Scientist: The target is the flagellar secretion chaperone FliS from Gammaproteobacteria: MDSYTGVTDASPHQLVQMLLEGALKKIAIVKGLMLRKEIAKKGEVMGQALAIIAGLRSSLDFSAGGDLAVNLDNIYEYVERRLLKANLENNVELLDESTRLINEIKAGWEAIPEESRSRPSEDISVAS

The starting binder is a nanobody, numbered sequentially along its chain: QVQLVESGGSLVQPGGSLRLSCAASGRTFSLYPMGWFRQAPGKEREFVAAIENIGDSTNYADSAKGRFTLSRDNTKNTVYLQMNSLKPDDTAVYYCAAGSFKGGPTSLESYSYWGQGTQVTVSS

This is the structural model for those sequences.
């Protein structure tokens, strides 16, 4: 978000940024619920986190995105596996690992030049 | 786009050591697996070492195992190739590369971005 008045006009780049932030928020909530042993709610919020990751993966454009699209899909797929394992085992360390990886993606996403960020086309790794 | 600049190549005696550096432009460095290749005069470019973007797993050519160590520092956007026990056969231009590993870490086609190269000469 560049400003509060621009929320409804979010670019494809901004939308991906919001999804990455949303995934981080859901994972943090899962960690808290896991530590408090609120298992039913933890599973519900984990489902929400996984849905966000699936959305990020499905938005990738491999025909236009090149190496970046392949690299992002590999990282997202790994995160999905780690989140599923964390959910099964109630393992907060796997949540922390997933958070670190998503933060690395977010940092790389924010570093994309502004000329590419405003592009509605398929020239970046995300279909728009 | 990723721009790569190698440095650290020089003339050394057999048995010597060198540390090659590859500086990457921008902040997307951490999203790319990285590799080192080399090309001796009149020969094909060949794989030396690669490091993954997930977990920093490394892969080495047989000629490099036990002598070369590849590491990355995401805070400096840099990979390092520490080369020990250098031999005349290691004389080559060394290239840094970034890609996706879709053809595997040893395949040239897995790497879309290449540096200009740095010359390593090991003279008797």
């Amino acid at each position: 978000m560049d400003s509060y008045t621009g929320v409804t006009d979010a670019s494809p780049h901004q939308l991906v940024q919001m999804l990455l932030e949303g995934a981080l928020k859901k994972i943090a909530i899962v960690k808290g619920l896991m530590l408090r042993k609120e298992i039913a709610k933890k599973g519900e919020v984990m489902g929400q986190a996984l849905a966000i990751i699936a959305g990020l993966r499905s938005s990738l454009d491999f025909s236009a995105g090149g190496d970046l699209a392949v690299n992002l899909d590999n990282i997202y797929e790994y995160v999905e596996r780690r989140l599923l394992k964390a959910n099964l085992e109630n393992n907060v360390e796997l949540l922390d690992e997933s958070t670190r990886l998503i933060n690395e993606i977010k940092a790389g996403w924010e570093a994309i030049p502004e000329e590419s960020r405003s592009r509605p086309s398929e020239d970046i790794s995300v279909a728009s | 786009q990723v721009q790569l600049v190698e440095s650290g190549g020089s003339l050394v005696q057999p048995g010597g050591s060198l540390r090659l550096s590859c500086a990457a432009s921008g902040r997307t460095f951490s999203l790319y697996p990285m590799g080192w290749f080399r090309q001796a005069p009149g020969k094909e470019r060949e794989f030396v070492a690669a490091i993954e973007n997930i977990g920093d797993s490394t892969n080495y050519a047989d000629s490099a195992k036990g002598r070369f160590t590849l590491s990355r520092d995401n805070t400096k956007n840099t990979v390092y190739l520490q080369m020990n026990s250098l031999k005349p056969d290691d004389t080559a231009v060394y290239y840094c590369a970034a890609g996706s590993f879709k053809g595997g870490p040893t395949s040239l086609e897995s790497y879309s971005y290449w540096g200009q190269g740095t010359q390593v000469t090991v003279s008797s």

How does it sit?

Colleague: Against a helical surface. In CDR1, R27 touches target A111, T28 meets target G108, and L31 lies against target L68 and I105. CDR2's I54 rests on target I75 and Y78. The backbones of L31 and CDR3's G99 hydrogen-bond to target N71, while CDR3's S100 and S112 bond to target D67. All structures and binding effects here are computed from models, not measured.

Scientist: Is the interaction likely to be reinforced by S112Y, replacing one of those serines at target D67?

Colleague: No, likely badly undermined. The mutant has no reliable pose. A bulky ring probably cannot bond to the carboxylate from where the small serine does. We keep the starting design.

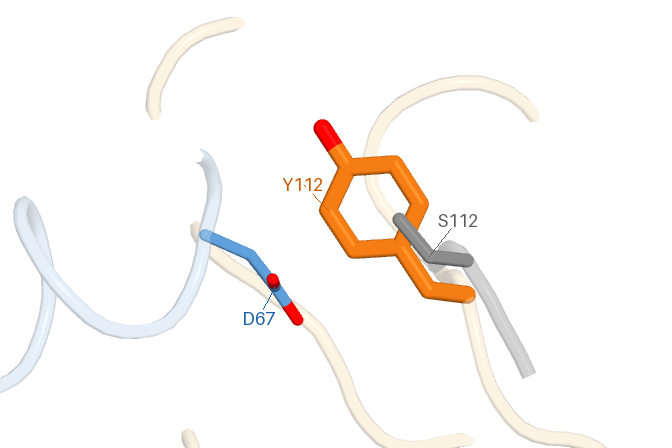
S112Y beside target D67, with the old side chain gray, the new one orange and the target blue. Throughout, dashed lines are the polar contacts of just the one model drawn; the text goes by what most predictions agree on, which may be fewer bonds.

Scientist: Binder R27 touches target A111, and CDR3's G103 has no lasting contact. How does R27P+G103R affect the favourability of binding?

Colleague: It is predicted to go up, making this the working design. P27 reaches target A111 and I112, and binder T28 and Y32 gain target L68. Proline may suit that nonpolar patch or settle CDR1. R103 makes no steady contact, but neither substitution can be credited alone.

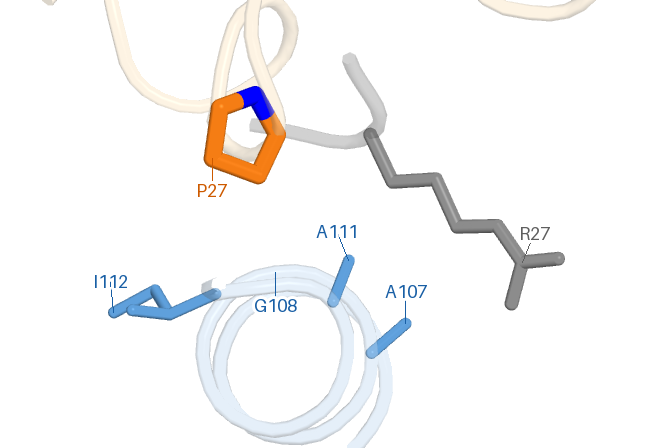
R27P with target A107, G108, A111 and I112.

Scientist: Neither G55 in CDR2 nor F101 in CDR3 steadily touches the target. How would binding shift with G55P+F101Y?

Colleague: It would probably strengthen, and both are carried forward. P55 meets target Y78. Y101 lies against target N71 and N74, its backbone bonding to N71, and binder N53 gains target L101 and E104. Proline may stiffen CDR2 while tyrosine suits the polar asparagines, though their shares are unknown.

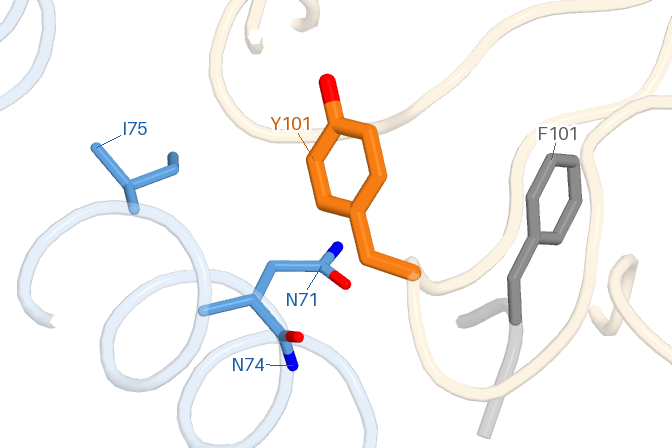
F101Y with target N71, N74 and I75.

Scientist: Binder I54 now contacts target N74, I75, Y78 and L101, and P55 touches Y78. Is I54P+P55G likely to reinforce the interaction?

Colleague: No, it likely undermines it severely. P54 keeps only target Y78 and L101, G55 loses contact, and binder D56 loses a salt bridge to target R100. Shifting the proline plausibly reshapes the loop and leaves the hydrophobic patch less covered.

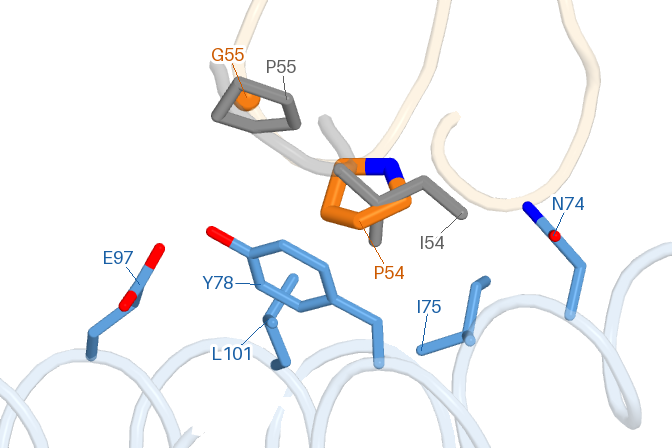
I54P+P55G with target N74, I75, Y78, E97 and L101.

Scientist: CDR1's P33 only grazes target N71. What does P33M do to the favourability of binding?

Colleague: The prediction is a steep drop. Methionine also just brushes that asparagine. Elsewhere some contacts form, but binder Y32 loses target L68, and binder N53 and I54 lose target L101. The proline may matter for holding its neighbours in place.

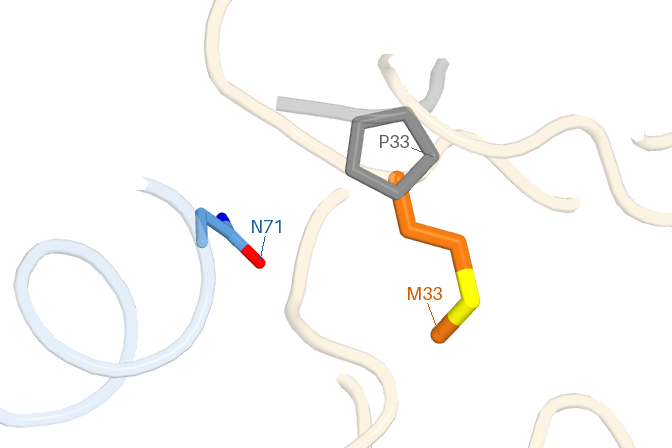
P33M beside target N71.

Scientist: Binder L31 lies against target L68 and I105, its backbone bonded to target N71. How would binding shift with L31T?

Colleague: It would likely weaken. Threonine keeps the backbone bond and touches target I75, but loses L68 and I105. A shorter, more polar side chain probably fills this hydrophobic space poorly, so leucine stays.

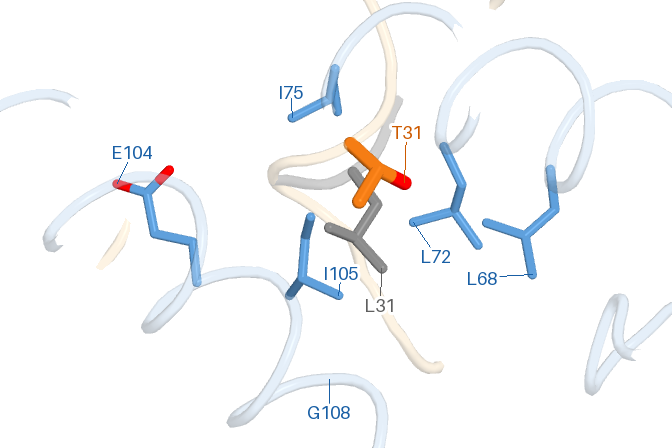
L31T with target L68, L72, I75, E104, I105 and G108.

Scientist: CDR2's D56 pairs with target R100, and binder Y101 engages target N71 and N74. Is D56G+Y101F likely to reinforce the interaction?

Colleague: No, likely to undermine it. Neither new residue holds a contact, and binder N53 loses target L101 and E104. Phenylalanine is disengaged, as it is in the starting design, suggesting that the hydroxyl helps seat the ring. The missing salt bridge could also contribute.

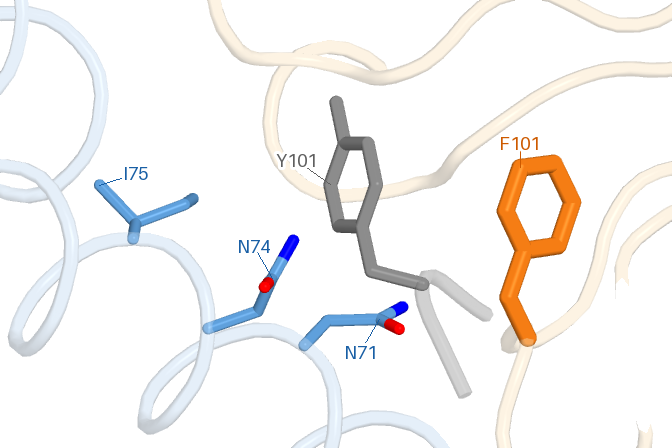
Y101F with target N71, N74 and I75.

Scientist: Binder G99 bonds through its backbone to target N71, and S100 sits against target D67. How is binding affected by G99E+S100G?

Colleague: Its predicted favourability falls sharply, with no dependable pose. Glutamate may crowd the site and repel target D67, while glycine removes the serine's side chain and may loosen the loop.

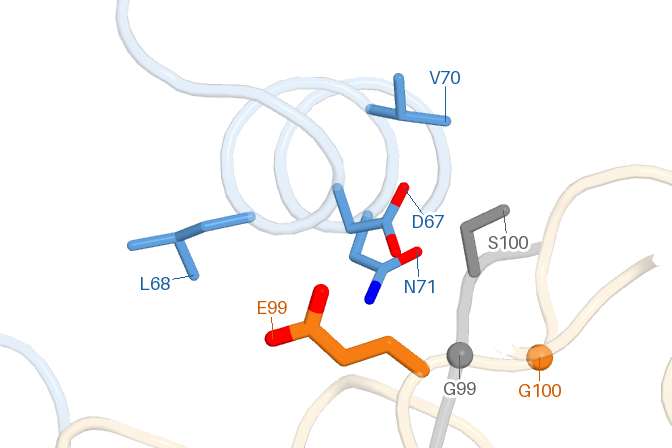
G99E+S100G overlaid on the working design's pose, with target D67, L68, V70 and N71.

Scientist: Binder P27 by now only skims target I112. How would binding shift with P27V?

Colleague: It would probably strengthen, so this becomes the working design. Valine has no steady target contact. The binder's framework N74 gains a hydrogen bond to target E104, while a few contacts go, including binder D56's salt bridge. The contacts don't clearly explain the gain; perhaps CDR1 settles differently.

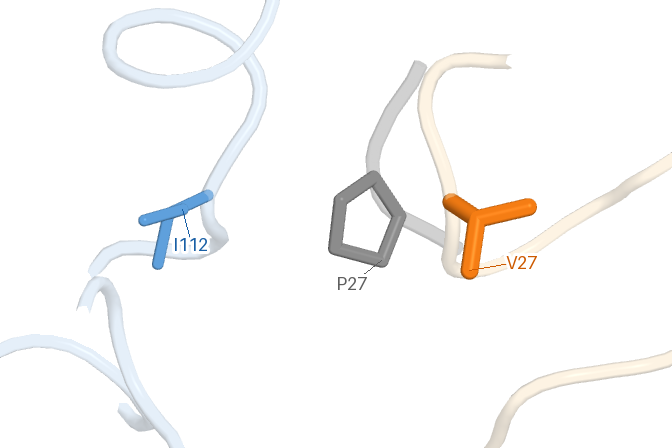
P27V near target I112.

Scientist: Binder P55 rests on target Y78, and G99 bonds to target N71. Is P55G+G99A likely to reinforce the interaction?

Colleague: No, it is predicted to do great harm, and no convincing pose emerges. CDR2 may lose its stiffness, or even a methyl group may be too much at binder position 99. The pair doesn't tell us which.

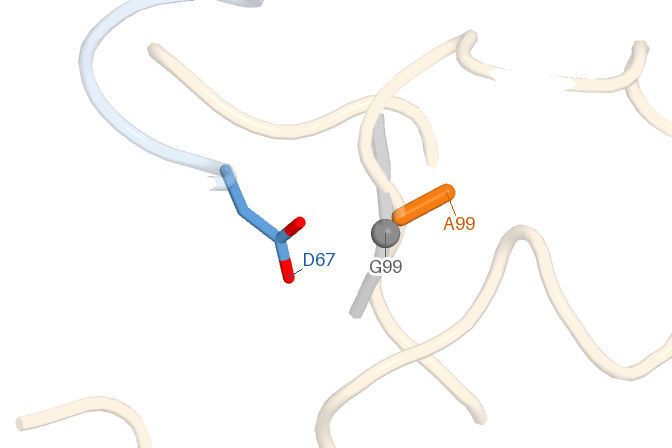
G99A near target D67.

Scientist: How is the favourability of binding affected by Y101S, at the binder tyrosine lying against target N71 and N74?

Colleague: It is expected to go down a long way. Serine keeps the backbone bond to target N71 but loses the packing against both asparagines, and binder N53 loses its bond to target E104. A hydroxyl without the ring seems insufficient.

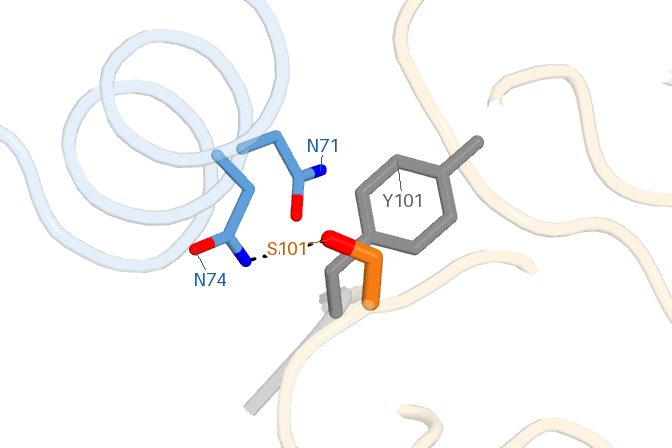
Y101S with target N71 and N74.

Scientist: CDR1's Y32 touches target L68, and I54 covers target N74, I75, Y78 and L101. How would binding shift with Y32H+I54L?

Colleague: It would likely weaken greatly. Leucine keeps the same partners, whereas histidine leaves target L68 and only brushes target D67 and N71. That suggests the lost hydrophobic contact matters, though leucine's different branching might also fit less well.

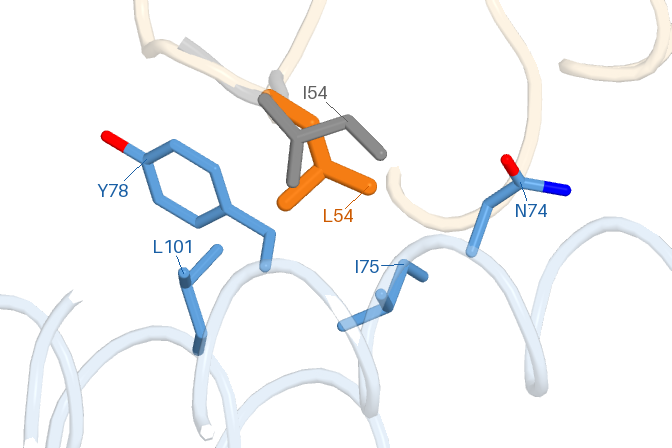
I54L with target N74, I75, Y78 and L101.

Scientist: Back at binder G99 and S100, by target N71 and D67, is G99E+S100D likely to reinforce the interaction?

Colleague: No, likely to undermine it heavily. The mutant finds no trustworthy pose. Two carboxylates beside target D67 would be expected to repel it, and losing the glycine may be damaging in itself.

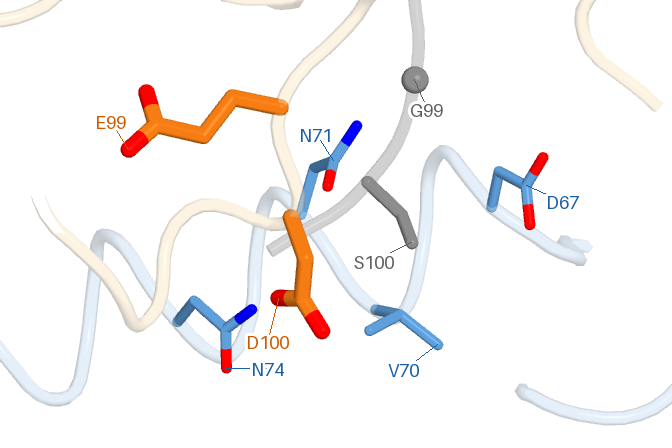
G99E+S100D with target D67, V70, N71 and N74.

Scientist: Binder I54 and P55 both meet target Y78, with I54 also covering target N74, I75 and L101. How does I54L+P55D affect favourability?

Colleague: It drops steeply in the prediction, and the pose is uncertain. Aspartate puts a charge against an aromatic ring and removes proline's constraint, which could be costly. Leucine again comes with another substitution, so its own effect stays unknown.

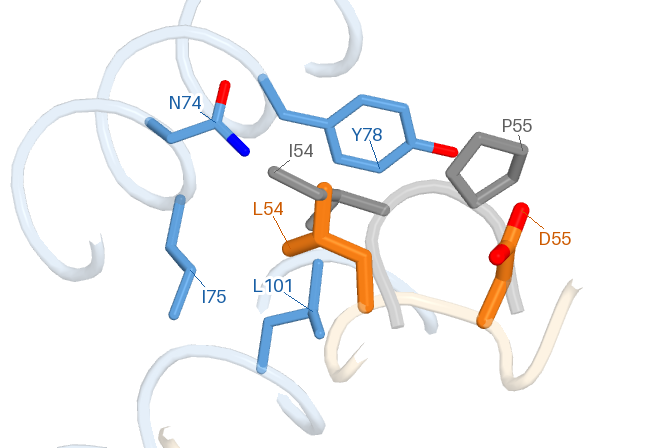
I54L+P55D with target N74, I75, Y78 and L101.

Scientist: Binder L31 now contacts target L68, I75, E104 and I105, and Y101 lies against target N71 and N74. How would binding shift with L31W+Y101R?

Colleague: It would likely weaken substantially. Tryptophan keeps target L68 and I105 and trades I75 and E104 for L72, G108 and W109. Arginine keeps both asparagines and adds target I75. Both backbone bonds to target N71 survive, so the contacts don't explain the decline.

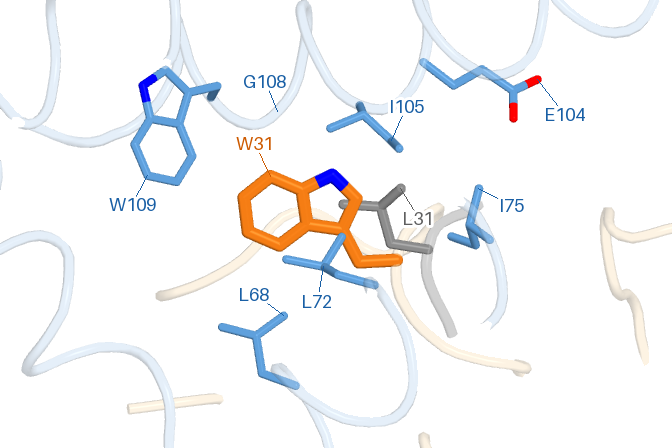
L31W with target L68, L72, I75, E104, I105, G108 and W109.

Scientist: Is Y101R alone, replacing the ring against target N71 and N74, likely to reinforce the interaction?

Colleague: No, it likely undermines it badly. Arginine touches and hydrogen-bonds to target N74 but loses N71, and binder L31 loses target I75. A flexible, charged chain seems a poor stand-in for the flat ring. It could account for the previous mutant's decline too, leaving tryptophan's effect unresolved.

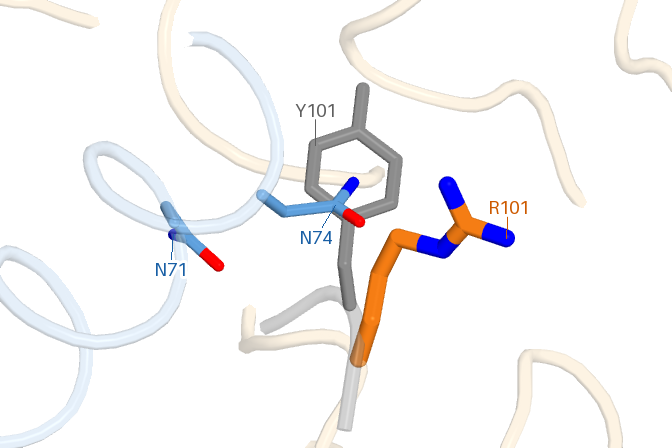
Y101R with target N71 and N74.

Scientist: Which design comes out best overall?

Colleague: The working design, carrying R27V+G55P+F101Y+G103R relative to the start. It has a confidently modelled interface and is predicted to bind far better. Its sequence is: QVQLVESGGSLVQPGGSLRLSCAASGVTFSLYPMGWFRQAPGKEREFVAAIENIPDSTNYADSAKGRFTLSRDNTKNTVYLQMNSLKPDDTAVYYCAAGSYKRGPTSLESYSYWGQGTQVTVSS

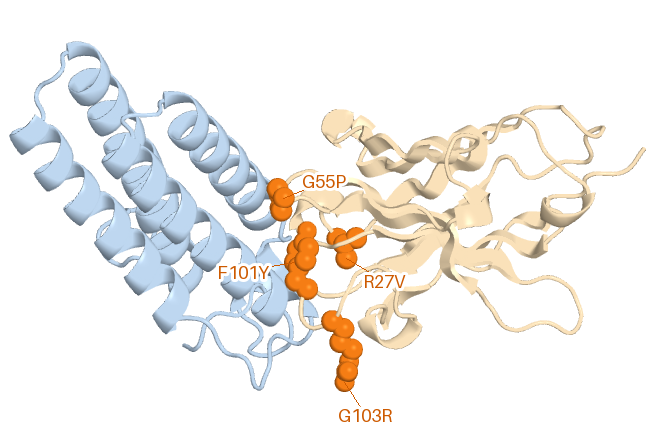
The whole final complex, target pale blue and binder pale orange, with side chains that differ from the start as orange spheres.

Scientist: So what does this target want from a binder?

Colleague: The predictions favor hydrophobic cover beside well-placed polar groups. On the binder, that means leucine at 31 against target L68, I75 and I105, tyrosine at 32 on target L68, and isoleucine at 54 with proline at 55 around target Y78, although the support for 32, 54 and 55 comes from paired substitutions.

Target N71 takes backbone hydrogen bonds from binder 31, 99 and 101. Tyrosine is the favored residue at 101, apparently for both ring and hydroxyl. Near target D67, the predictions favor keeping the binder small and uncharged, with G99, S100 and S112. Binder N53 and N74 supply hydrogen bonds to target E104. Away from the main contacts, binder 33 does better as proline than methionine, and 27 as valine than proline.

The changes to avoid are bulk or negative charge near target D67, a shorter polar residue at binder 31, serine or arginine at binder 101, and, with less certainty, removing the proline at binder 55.